The binder covers a broad surface of the sulfur-oxidizing protein SoxY from Neisseriales: a largely hydrophobic N-terminal helix, and a face of strands and loops where nonpolar patches lie among charged side chains. The binder is a 91-residue minibinder with two helices. All structures and binding outcomes here are computed predictions, and none comes from an experiment.

Target sequence: MQWLRLICLAALCSALPARAAPAGDPFNSPLWPNMHKLMLGGGKVVFDPKVKVTIPERVEDGHFVPVTVDARELGEVRELVLFADYNPIPRALRYQPLAAQPRLSVAMRVNQATPIRAAALDGKGVWHVSGQWLDAPGGGCALPSQTRSTTDWNSLLGRVSGRAWREDGALRVRLGVMHPMDTGLVSNVARFNIEQLDIRDADNRLLARLETDASLAENPLFTLHLRPTPTPLLRASSQDNDGNHYTATLPLAP

Starting binder: DELILEALKIAREAIKKEIKKLKKQLKDVDDFSEFTEEMLPDASPEKKRHHKKAKEIKRKQVLKKIKAKRIQLAIMIILIILLTIAIKKEQ

Predicted complex (target, then binder):
């Protein structure tokens, strides 16, 4: 009996969770106070690993850094903000999921090693912040976009293409916009970027909204996950900082 | 002794939840790799092999954690059964 009690107690000790939520900024970024004010309006913040940020451990090239954000463990999420503390253009996007899951995938331009952060605003008005440290070489935001070097880029500008299909109880959307996403940091090239992307159903009800910034990679590619809806198609609409509007209809695969 | 039994049952359920979370992480690794591959269509064969190797390393890490948690779960179930029998024998 006593040996069994000792074994059970030892097993219980080994089963204890070792994780605690960080009390403060896990990166100790000197720019965190600025990011808190600029990105989150100085709102109430908790650092929360329930917001999952997935990035490569290291990149050789800061032009196209894939990022996945998943905040589904929070329940209700009113918006997500994706940003990098040390980028010249820190915000990549603001996402209002609305009728979508609070998760997405995009690619960023990254100008140096930096925290890549996501902040999720819950239903009570609290920002849940998480992130990963990206090891990256310099200069990703200061290089010219390759889109402009294609022969017919003007005729391809703003083409929205993609597909949507039902998967795992969601409507998964993968779409791209042909656009240079110029940061304004390259000599003689003005800032020129997509500012908004909306996903609507066949009745034009808004299902998801993205506000996008020039620190997204060129020809931006998005993965979104909409909640199930009985729509035969999706409408994507987008606009850039030059007043151009781009639209597409995405048929649903069965 | 009955307190220890109840604590073991609570720990069993926590381990089951961790296994579910780890299985979701494994799917997340695959989803991230799929998005990354679509983003890099013009990458050299060397760069593509590096990305696939990185995926394999992350998959193996998550699978190792799942295996460890399954072993821990099995031990917990055995201890629950043994303690239940020991308590019943003392009655």
């Amino acid at each position: 009996m006593q040996w069994l009690r000792l074994i059970c107690l030892a097993a219980l000790c080994s089963a204890l969770p070792a994780r605690a939520a960080p009390a403060g900024d896990p990166f100790n970024s000197p720019l965190w106070p600025n990011m808190h004010k600029l990105m989150l309006g100085g709102g109430k913040v908790v650092f929360d690993p329930k917001v999952k940020v997935t990035i490569p451990e290291r990149v050789e090239d800061g032009h196209f850094v894939p990022v996945t954000v998943d905040a589904r463990e929070l329940g209700e999420v009113r918006e997500l903000v994706l940003f990098a503390d040390y980028n010249p253009i820190p915000r990549a996007l603001r996402y209002q999921p609305l009728a979508a899951q609070p998760r997405l995938s995009v690619a960023m331009r990254v100008n140096q090693a930096t925290p890549i952060r996501a902040a999720a605003l819950d239903g009570k008005g609290v920002w849940h912040v998480s992130g990963q440290w990206l090891d990256a070489p310099g200069g990703g935001c200061a290089l010219p976009s390759q889109t402009r070097s294609t022969t017919d880029w003007n005729s391809l500008l703003g083409r929205v293409s993609g597909r949507a299909w039902r998967e795992d109880g969601a409507l998964r959307v993968r779409l791209g916009v042909m656009h240079p996403m110029d940061t304004g940091l390259v000599s003689n090239v003005a800032r020129f970027n997509i500012e908004q992307l909306d996903i609507r159903d066949a009745d034009n009800r808004l299902l998801a909204r993205l506000e996008t910034d020039a620190s997204l990679a060129e020809n931006p590619l998005f993965t979104l996950h909409l909640r199930p809806t009985p729509t035969p198609l999706l409408r994507a609409s987008s606009q850039d900082n030059d007043g151009n509007h781009y639209t597409a209809t995405l048929p649903l695969a069965p | 002794d009955e307190l220890i039994l109840e604590a073991l049952k609570i720990a069993r359920e926590a381990i089951k939840k961790e296994i579910k979370k780890l299985k979701k992480q494994l799917k997340d690794v695959d989803d991230f790799s799929e998005f990354t591959e679509e983003m890099l269509p013009d990458a050299s064969p060397e760069k593509k092999r590096h990305h696939k190797k990185a995926k394999e390393i992350k998959r193996k890490q998550v699978l190792k954690k799942i295996k460890a948690k399954r072993i821990q779960l099995a031990i917990m179930i055995i201890l629950i059964i043994l303690l239940t029998i020991a308590i019943k024998k003392e009655q």

Each variant is made from, and compared with, the best design so far, called the parent.

## Variant 1: position 18

Glutamate 18 to aspartate is predicted to be neutral for binding. Binder Glu18, in the first helix, forms a salt bridge with target Arg19, whereas the shorter aspartate has no lasting contact. That bridge appears to contribute little, and the starting design remains the parent.

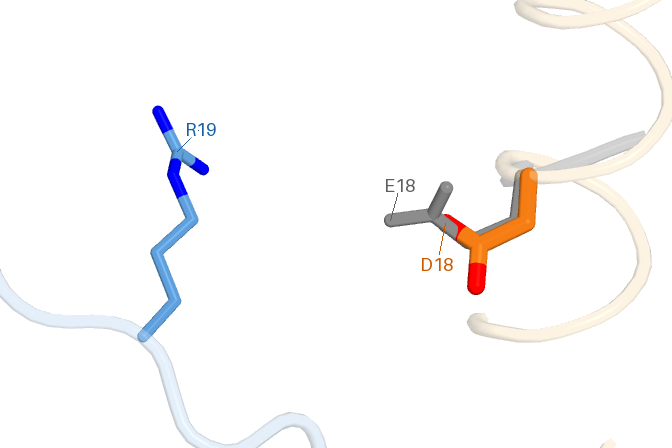
Glutamate 18 to aspartate, with the old side chain in gray, the new one in orange and target Arg19 in blue. Throughout, dashed lines are the polar contacts of just the one model drawn; the text goes by what most predictions agree on, which may be fewer bonds.

## Variant 2: positions 1, 31 and 34

With aspartate 1 to threonine, aspartate 31 to glycine and glutamate 34 to leucine, the modelled complex seems far more loosely bound. In the parent, Asp1 pairs with target Arg5, while Asp31 and Glu34 in the first helix pair with target Arg172. The variant cannot be placed reliably on the target. Lost charge pairing may be responsible, and glycine may also weaken the helix, but no single edit can be blamed. None is kept.

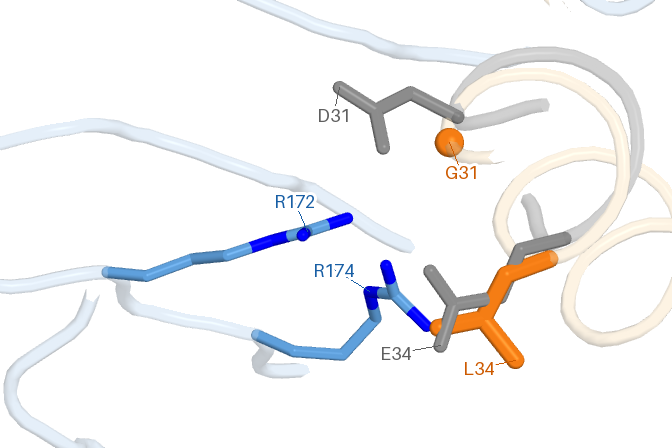
Aspartate 31 to glycine and glutamate 34 to leucine, overlaid on the parent's pose beside target Arg172 and Arg174.

## Variant 3: position 35

Phenylalanine 35 to tyrosine is predicted to reduce affinity for the target. The parent's ring, in the first helix, rests against target Pro66, Ser105, Val106 and Leu221, while the variant has no dependable pose. Perhaps this mostly nonpolar site lacks room for the added hydroxyl. Phenylalanine stays.

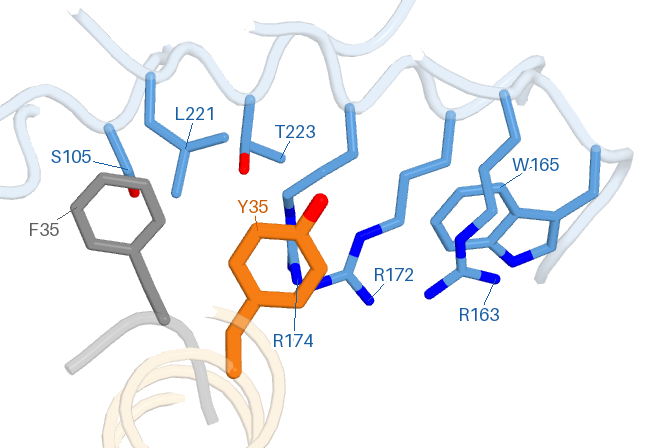
Phenylalanine 35 to tyrosine, overlaid on the parent's pose among target residues including Ser105, Arg174 and Leu221.

## Variant 4: positions 1, 4 and 15

With aspartate 1 to serine, isoleucine 4 to valine and isoleucine 15 to lysine, the binder is expected to bind far less avidly. All three face the target's N-terminal helix: binder Asp1 pairs with Arg5, Ile4 lies against Cys8 and Leu9, and Ile15 grazes Ala15. The variant's placement is uncertain. Together the edits remove an acid, trim a hydrophobic side chain and put a charge near a nonpolar surface, any of which could matter. The parent is unchanged.

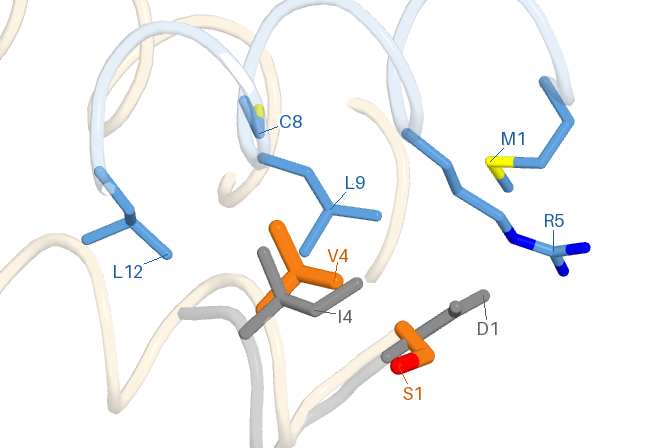
Isoleucine 4 to valine and aspartate 1 to serine, overlaid on the parent's pose near target Arg5, Cys8 and Leu9.

## Variant 5: position 28

Aspartate 28 to glutamine is computed to be unfavorable for binding. Binder Asp28, in the first helix, sits close to target Asp70, so removing its charge might have eased a repulsion. Instead the variant yields no trustworthy pose. The contacts do not explain the loss, and aspartate is retained.

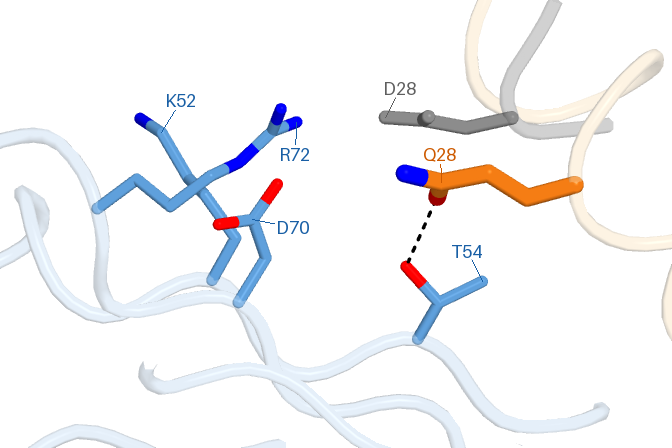
Aspartate 28 to glutamine, with target Lys52, Thr54, Asp70 and Arg72.

## Variant 6: position 55

With lysine 55 to phenylalanine, the modelled complex seems much more tightly bound. Binder Lys55, in the second helix, has no stable partner, whereas the new ring packs against target Phe64 and Pro66. Aromatic rings suit both other rings and proline, so covering this nonpolar patch is the likely benefit.

The pose also shifts. Binder Asp28 moves away from target Asp70 and pairs with Arg172, and binder Asp31 gains packing against target Arg172 and a backbone hydrogen bond with Arg174. Binder Lys27 loses its bridge to target Asp168, and binder Phe32 leaves target Thr54. This variant becomes the parent.

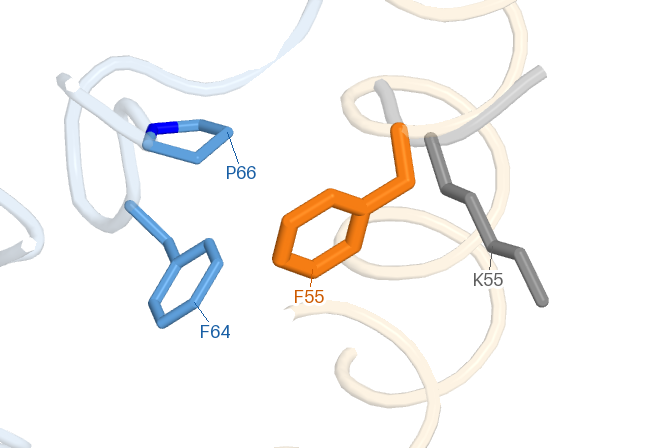
Lysine 55 to phenylalanine beside target Phe64 and Pro66, with the old binder overlaid on the new pose.

## Variant 7: position 58

Lysine 58 to serine, compared with the parent, is predicted to enhance affinity greatly. Binder Lys58, in the second helix, lies against target Thr54, Ile55, Pro56 and Pro66, and hydrogen bonds to Thr68 and the Pro66 backbone. Serine only brushes Ile55 and Pro56. Elsewhere, binder Lys21 gains packing against target Glu73, and binder Asp28 meets target Thr68, though it is again near Asp70.

The lysine may have crowded the interface, or paid more to bury its charge than its hydrogen bonds returned. Serine is carried forward.

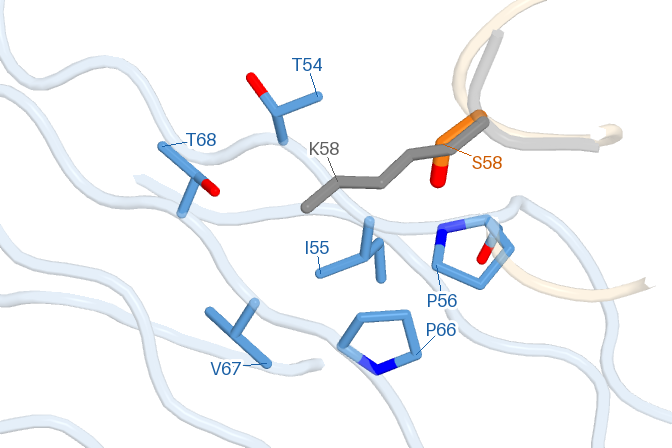
Lysine 58 to serine, with target Thr54, Ile55, Pro56, Pro66 and Thr68.

## Variant 8: position 4

With isoleucine 4 to leucine, the binder is expected to bind much as before. Binder Ile4 here touches target Arg5 and Leu9, and leucine also reaches Cys8. Binder Lys53 also ceases to lie near the like charge of target Arg58. Either hydrophobic isomer seems to suit the target helix, and the edit is not adopted.

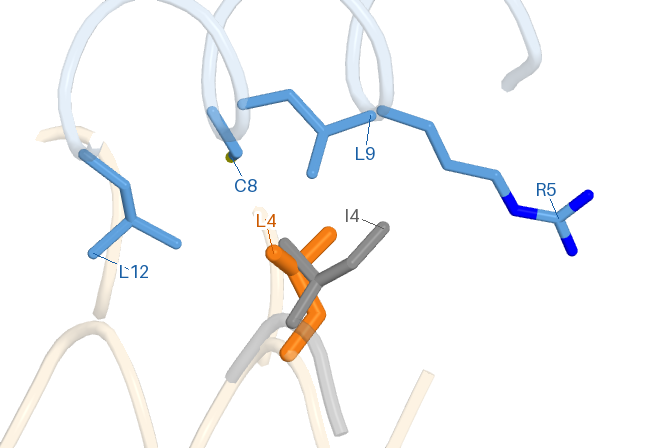
Isoleucine 4 to leucine, with target Arg5, Cys8, Leu9 and Leu12.

## Variant 9: positions 4, 21 and 24

Isoleucine 4 to leucine, lysine 21 to serine and lysine 24 to threonine are together predicted to be favorable for binding. Binder Leu4 again adds target Cys8. Further along the first helix, Ser21 gives up the lysine's packing and salt bridge with target Glu73, and only skims that residue and Lys52. Binder Lys24 grazes target Arg72, while Thr24 lightly touches Asp70, Arg72 and Arg103.

Since leucine alone makes no clear difference, the gain probably involves one or both lysine replacements, perhaps by lowering positive charge near the target's basic residues. All three edits pass into the new parent.

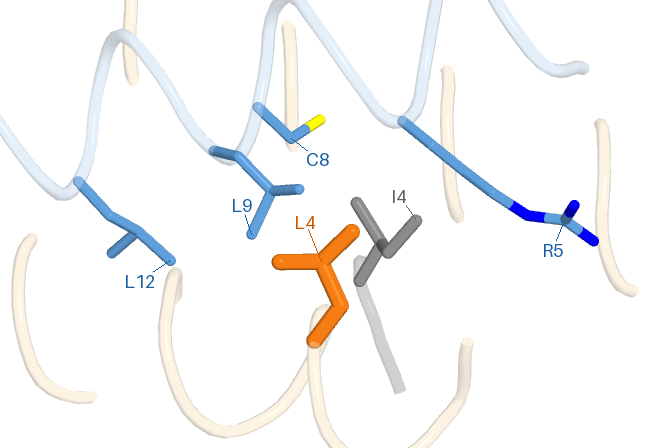
Isoleucine 4 to leucine in the combined variant, with target Arg5, Cys8, Leu9 and Leu12.

## Variant 10: position 54

With alanine 54 to valine, the modelled complex seems about as tightly bound. Binder Ala54, in the second helix, touches target Pro66, and valine extends to Pro56 and Val59. Binder Phe32 and Phe35 gain target Thr223, while binder Asp31 stops packing against target Arg172. The larger side chain fits without evident benefit, so alanine stays.

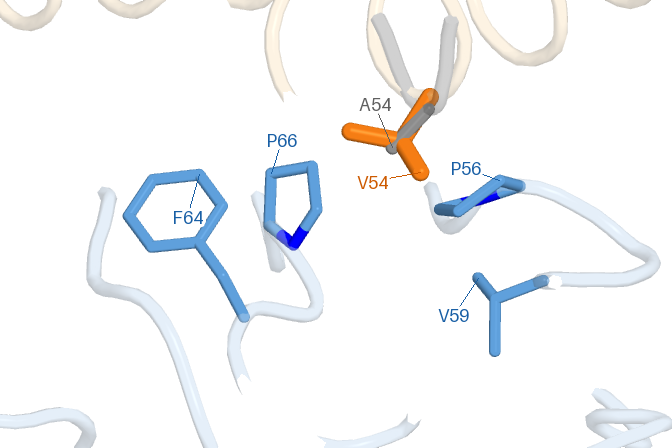
Alanine 54 to valine, with target Pro56, Val59, Phe64 and Pro66.

## Variant 11: position 53

Lysine 53 to alanine is predicted to preserve affinity. Binder Lys53, in the second helix, packs and pairs with target Glu60 but also lies near Arg58. Alanine engages neither, so the lost attraction and the relieved repulsion may cancel. The parent keeps lysine.

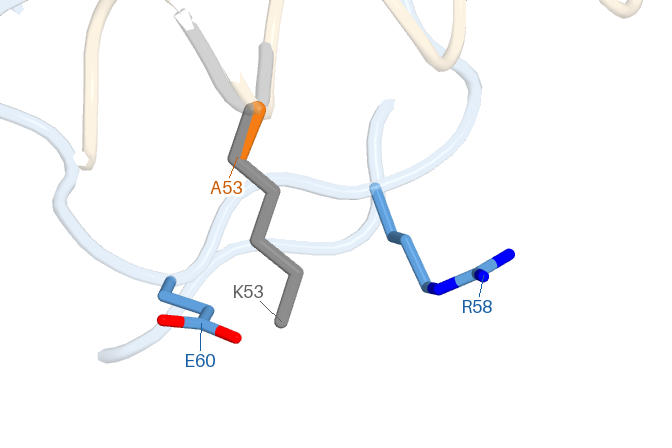
Lysine 53 to alanine, with target Arg58 and Glu60.

## Variant 12: positions 35, 38 and 82

With phenylalanine 35 to methionine, glutamate 38 to aspartate and leucine 82 to arginine, the binder is expected to bind about as avidly as before. In this parent, Phe35 lies against target Arg174, Leu175 and Leu221; methionine keeps these and adds Phe222 and Thr223. Binder Asp38 preserves the bridges to target Arg163 and Arg174, and Arg82, in the second helix, touches target Leu4 as leucine does.

Elsewhere, binder Lys47 gains target Gln146, and binder Asp31 loses its packing against target Arg172. Each replacement appears to do its predecessor's job, and none is kept.

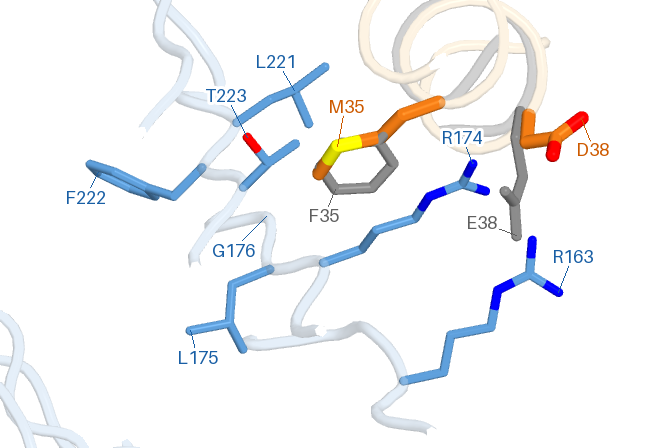
Phenylalanine 35 to methionine and glutamate 38 to aspartate, with target residues including Arg163, Arg174, Leu221 and Phe222.

## Variant 13: position 27

Lysine 27 to asparagine is computed to be neutral for binding. Binder Lys27, in the first helix, bridges to target Glu167 and Asp168 but sits near the positive Arg172. Asparagine exchanges all this for a hydrogen bond to Arg172. Binder Thr36, Met39 and Gln72 also lose contact with target Leu221, Ser161 and Ala15, respectively. Gains and losses seem to balance, and the parent stands.

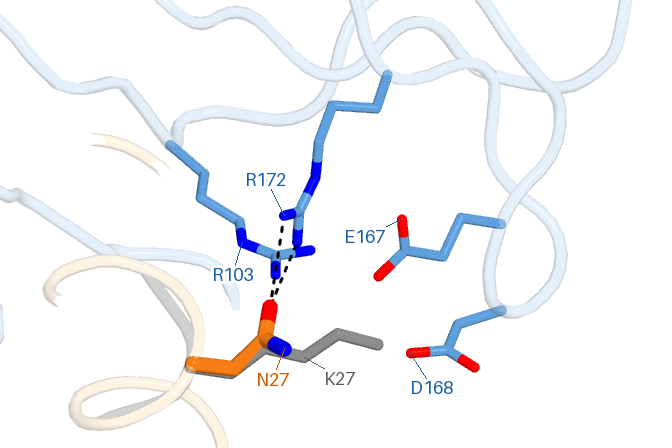
Lysine 27 to asparagine, with target Arg103, Glu167, Asp168 and Arg172.

## Variant 14: position 35

With phenylalanine 35 to leucine, the modelled complex seems just as tightly bound. Leucine retains the ring's packing against target Arg174 and Leu221 but misses Leu175. An aromatic side chain thus appears unnecessary here in this pose. The edit is not carried forward.

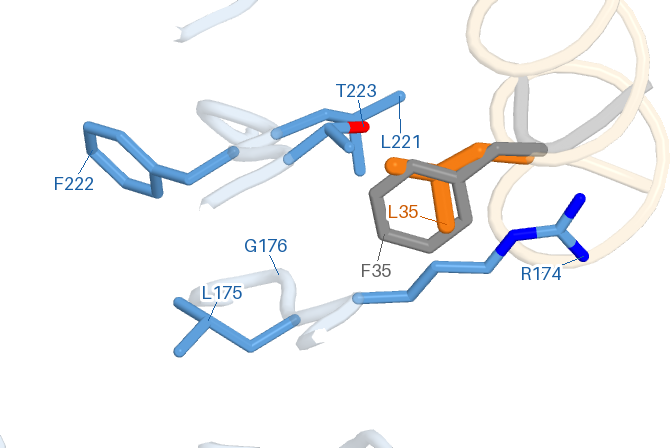
Phenylalanine 35 to leucine, with target residues including Arg174, Leu175 and Leu221.

## Variant 15: position 83

Leucine 83 to tyrosine is predicted to leave affinity about the same. Binder Leu83, late in the second helix, touches target Leu4, and tyrosine also spreads over Met1, Arg5 and Cys8. Meanwhile binder Asp1 loses its packing against target Arg5, as does binder Gln72 against target Ala15, which may offset the wider coverage. Leucine stays.

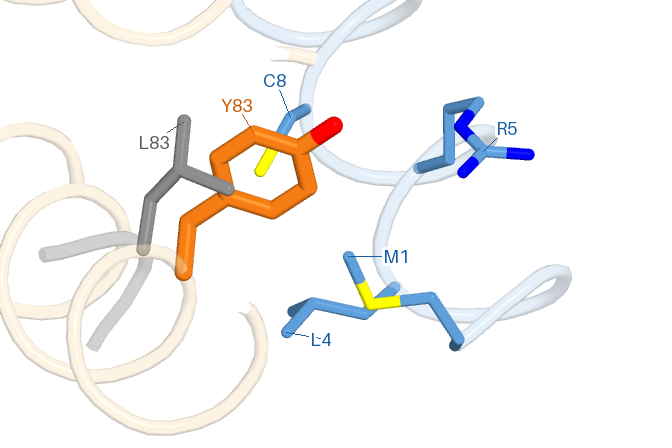
Leucine 83 to tyrosine, with target Met1, Leu4, Arg5 and Cys8.

## Variant 16: position 39

With methionine 39 to histidine, the binder is expected to bind much as the parent does. Binder Met39, at the end of the first helix, rests on target Ser161 and Leu221. Histidine keeps both and adds Gly176, suggesting that the site accepts a more polar side chain of similar size. Methionine is retained.

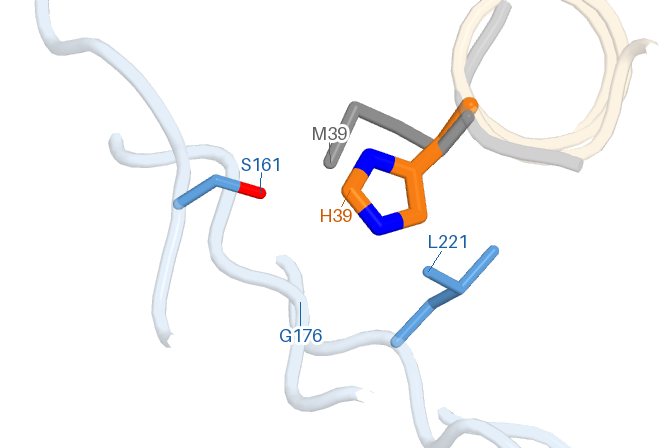
Methionine 39 to histidine, with target Ser161, Gly176 and Leu221.

## Variant 17: position 35

Phenylalanine 35 to glutamate is predicted to be neutral for binding. Glutamate still lies against target Arg174, but trades packing on Leu175 and Leu221 for hydrogen bonds to Thr223 and the Leu175 backbone. Binder Met39 and Lys47 gain target Leu175 and Gln146, respectively. Binder Lys27 loses its bridge to target Asp168, and binder Asp31 loses its packing on target Arg172 and its bridge to Arg174. The new polar contacts may compensate for these losses. The parent is unchanged.

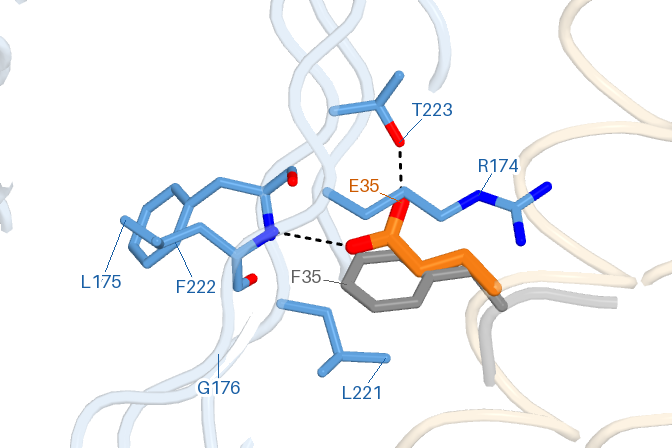
Phenylalanine 35 to glutamate, with target residues including Arg174, Leu175, Leu221 and Thr223.

## The best design

Variant 9 ranks highest and is predicted to bind far better than the start. It carries isoleucine 4 to leucine, lysine 21 to serine, lysine 24 to threonine, lysine 55 to phenylalanine and lysine 58 to serine.

Final binder: DELLLEALKIAREAIKKEIKSLKTQLKDVDDFSEFTEEMLPDASPEKKRHHKKAFEISRKQVLKKIKAKRIQLAIMIILIILLTIAIKKEQ

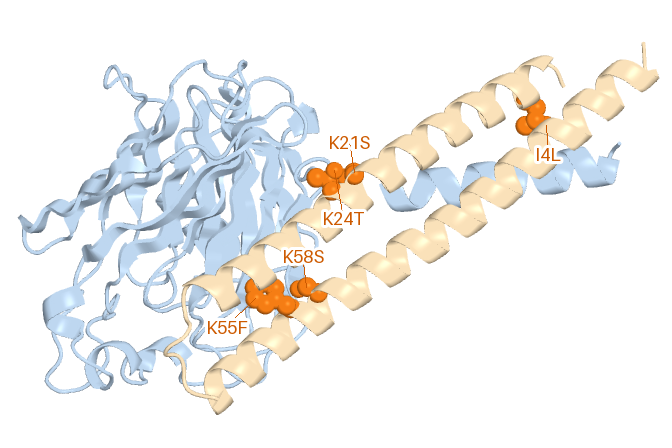
The whole final complex, with the target in pale blue, the binder in pale orange and side chains that differ from the start as orange spheres.

## What the predictions favor

The strongest preferences lie in the binder's second helix: phenylalanine over lysine at position 55, against target Phe64 and Pro66, and a small serine over lysine at 58, beside target Ile55 and Pro56. Short, uncharged side chains at binder positions 21 and 24 are favored as a set with Leu4.

The rest of the modelled interface matches the target's chemistry. Hydrophobic binder residues at 4, 7, 8, 76, 79 and 83 cover the target's N-terminal helix, and binder Phe32 sits among target Pro66, Val106 and Leu221. Acids at binder positions 28, 31, 34 and 38 meet the cluster of target Arg103, Arg163, Arg172 and Arg174. In the best design, positions 27, 35, 39, 53, 54 and 83 tolerate the replacements tried, and extra contacts there bring no predicted gain.

The edits to avoid, all tested only in the starting design, are glutamine at 28, tyrosine at 35, joint removal of the acids at 1, 31 and 34, and the combination of Ser1, Val4 and Lys15. Overall, the predictions favor acids facing the target's arginine cluster, nonpolar side chains on its nonpolar patches, and no lysine at binder position 55 or 58.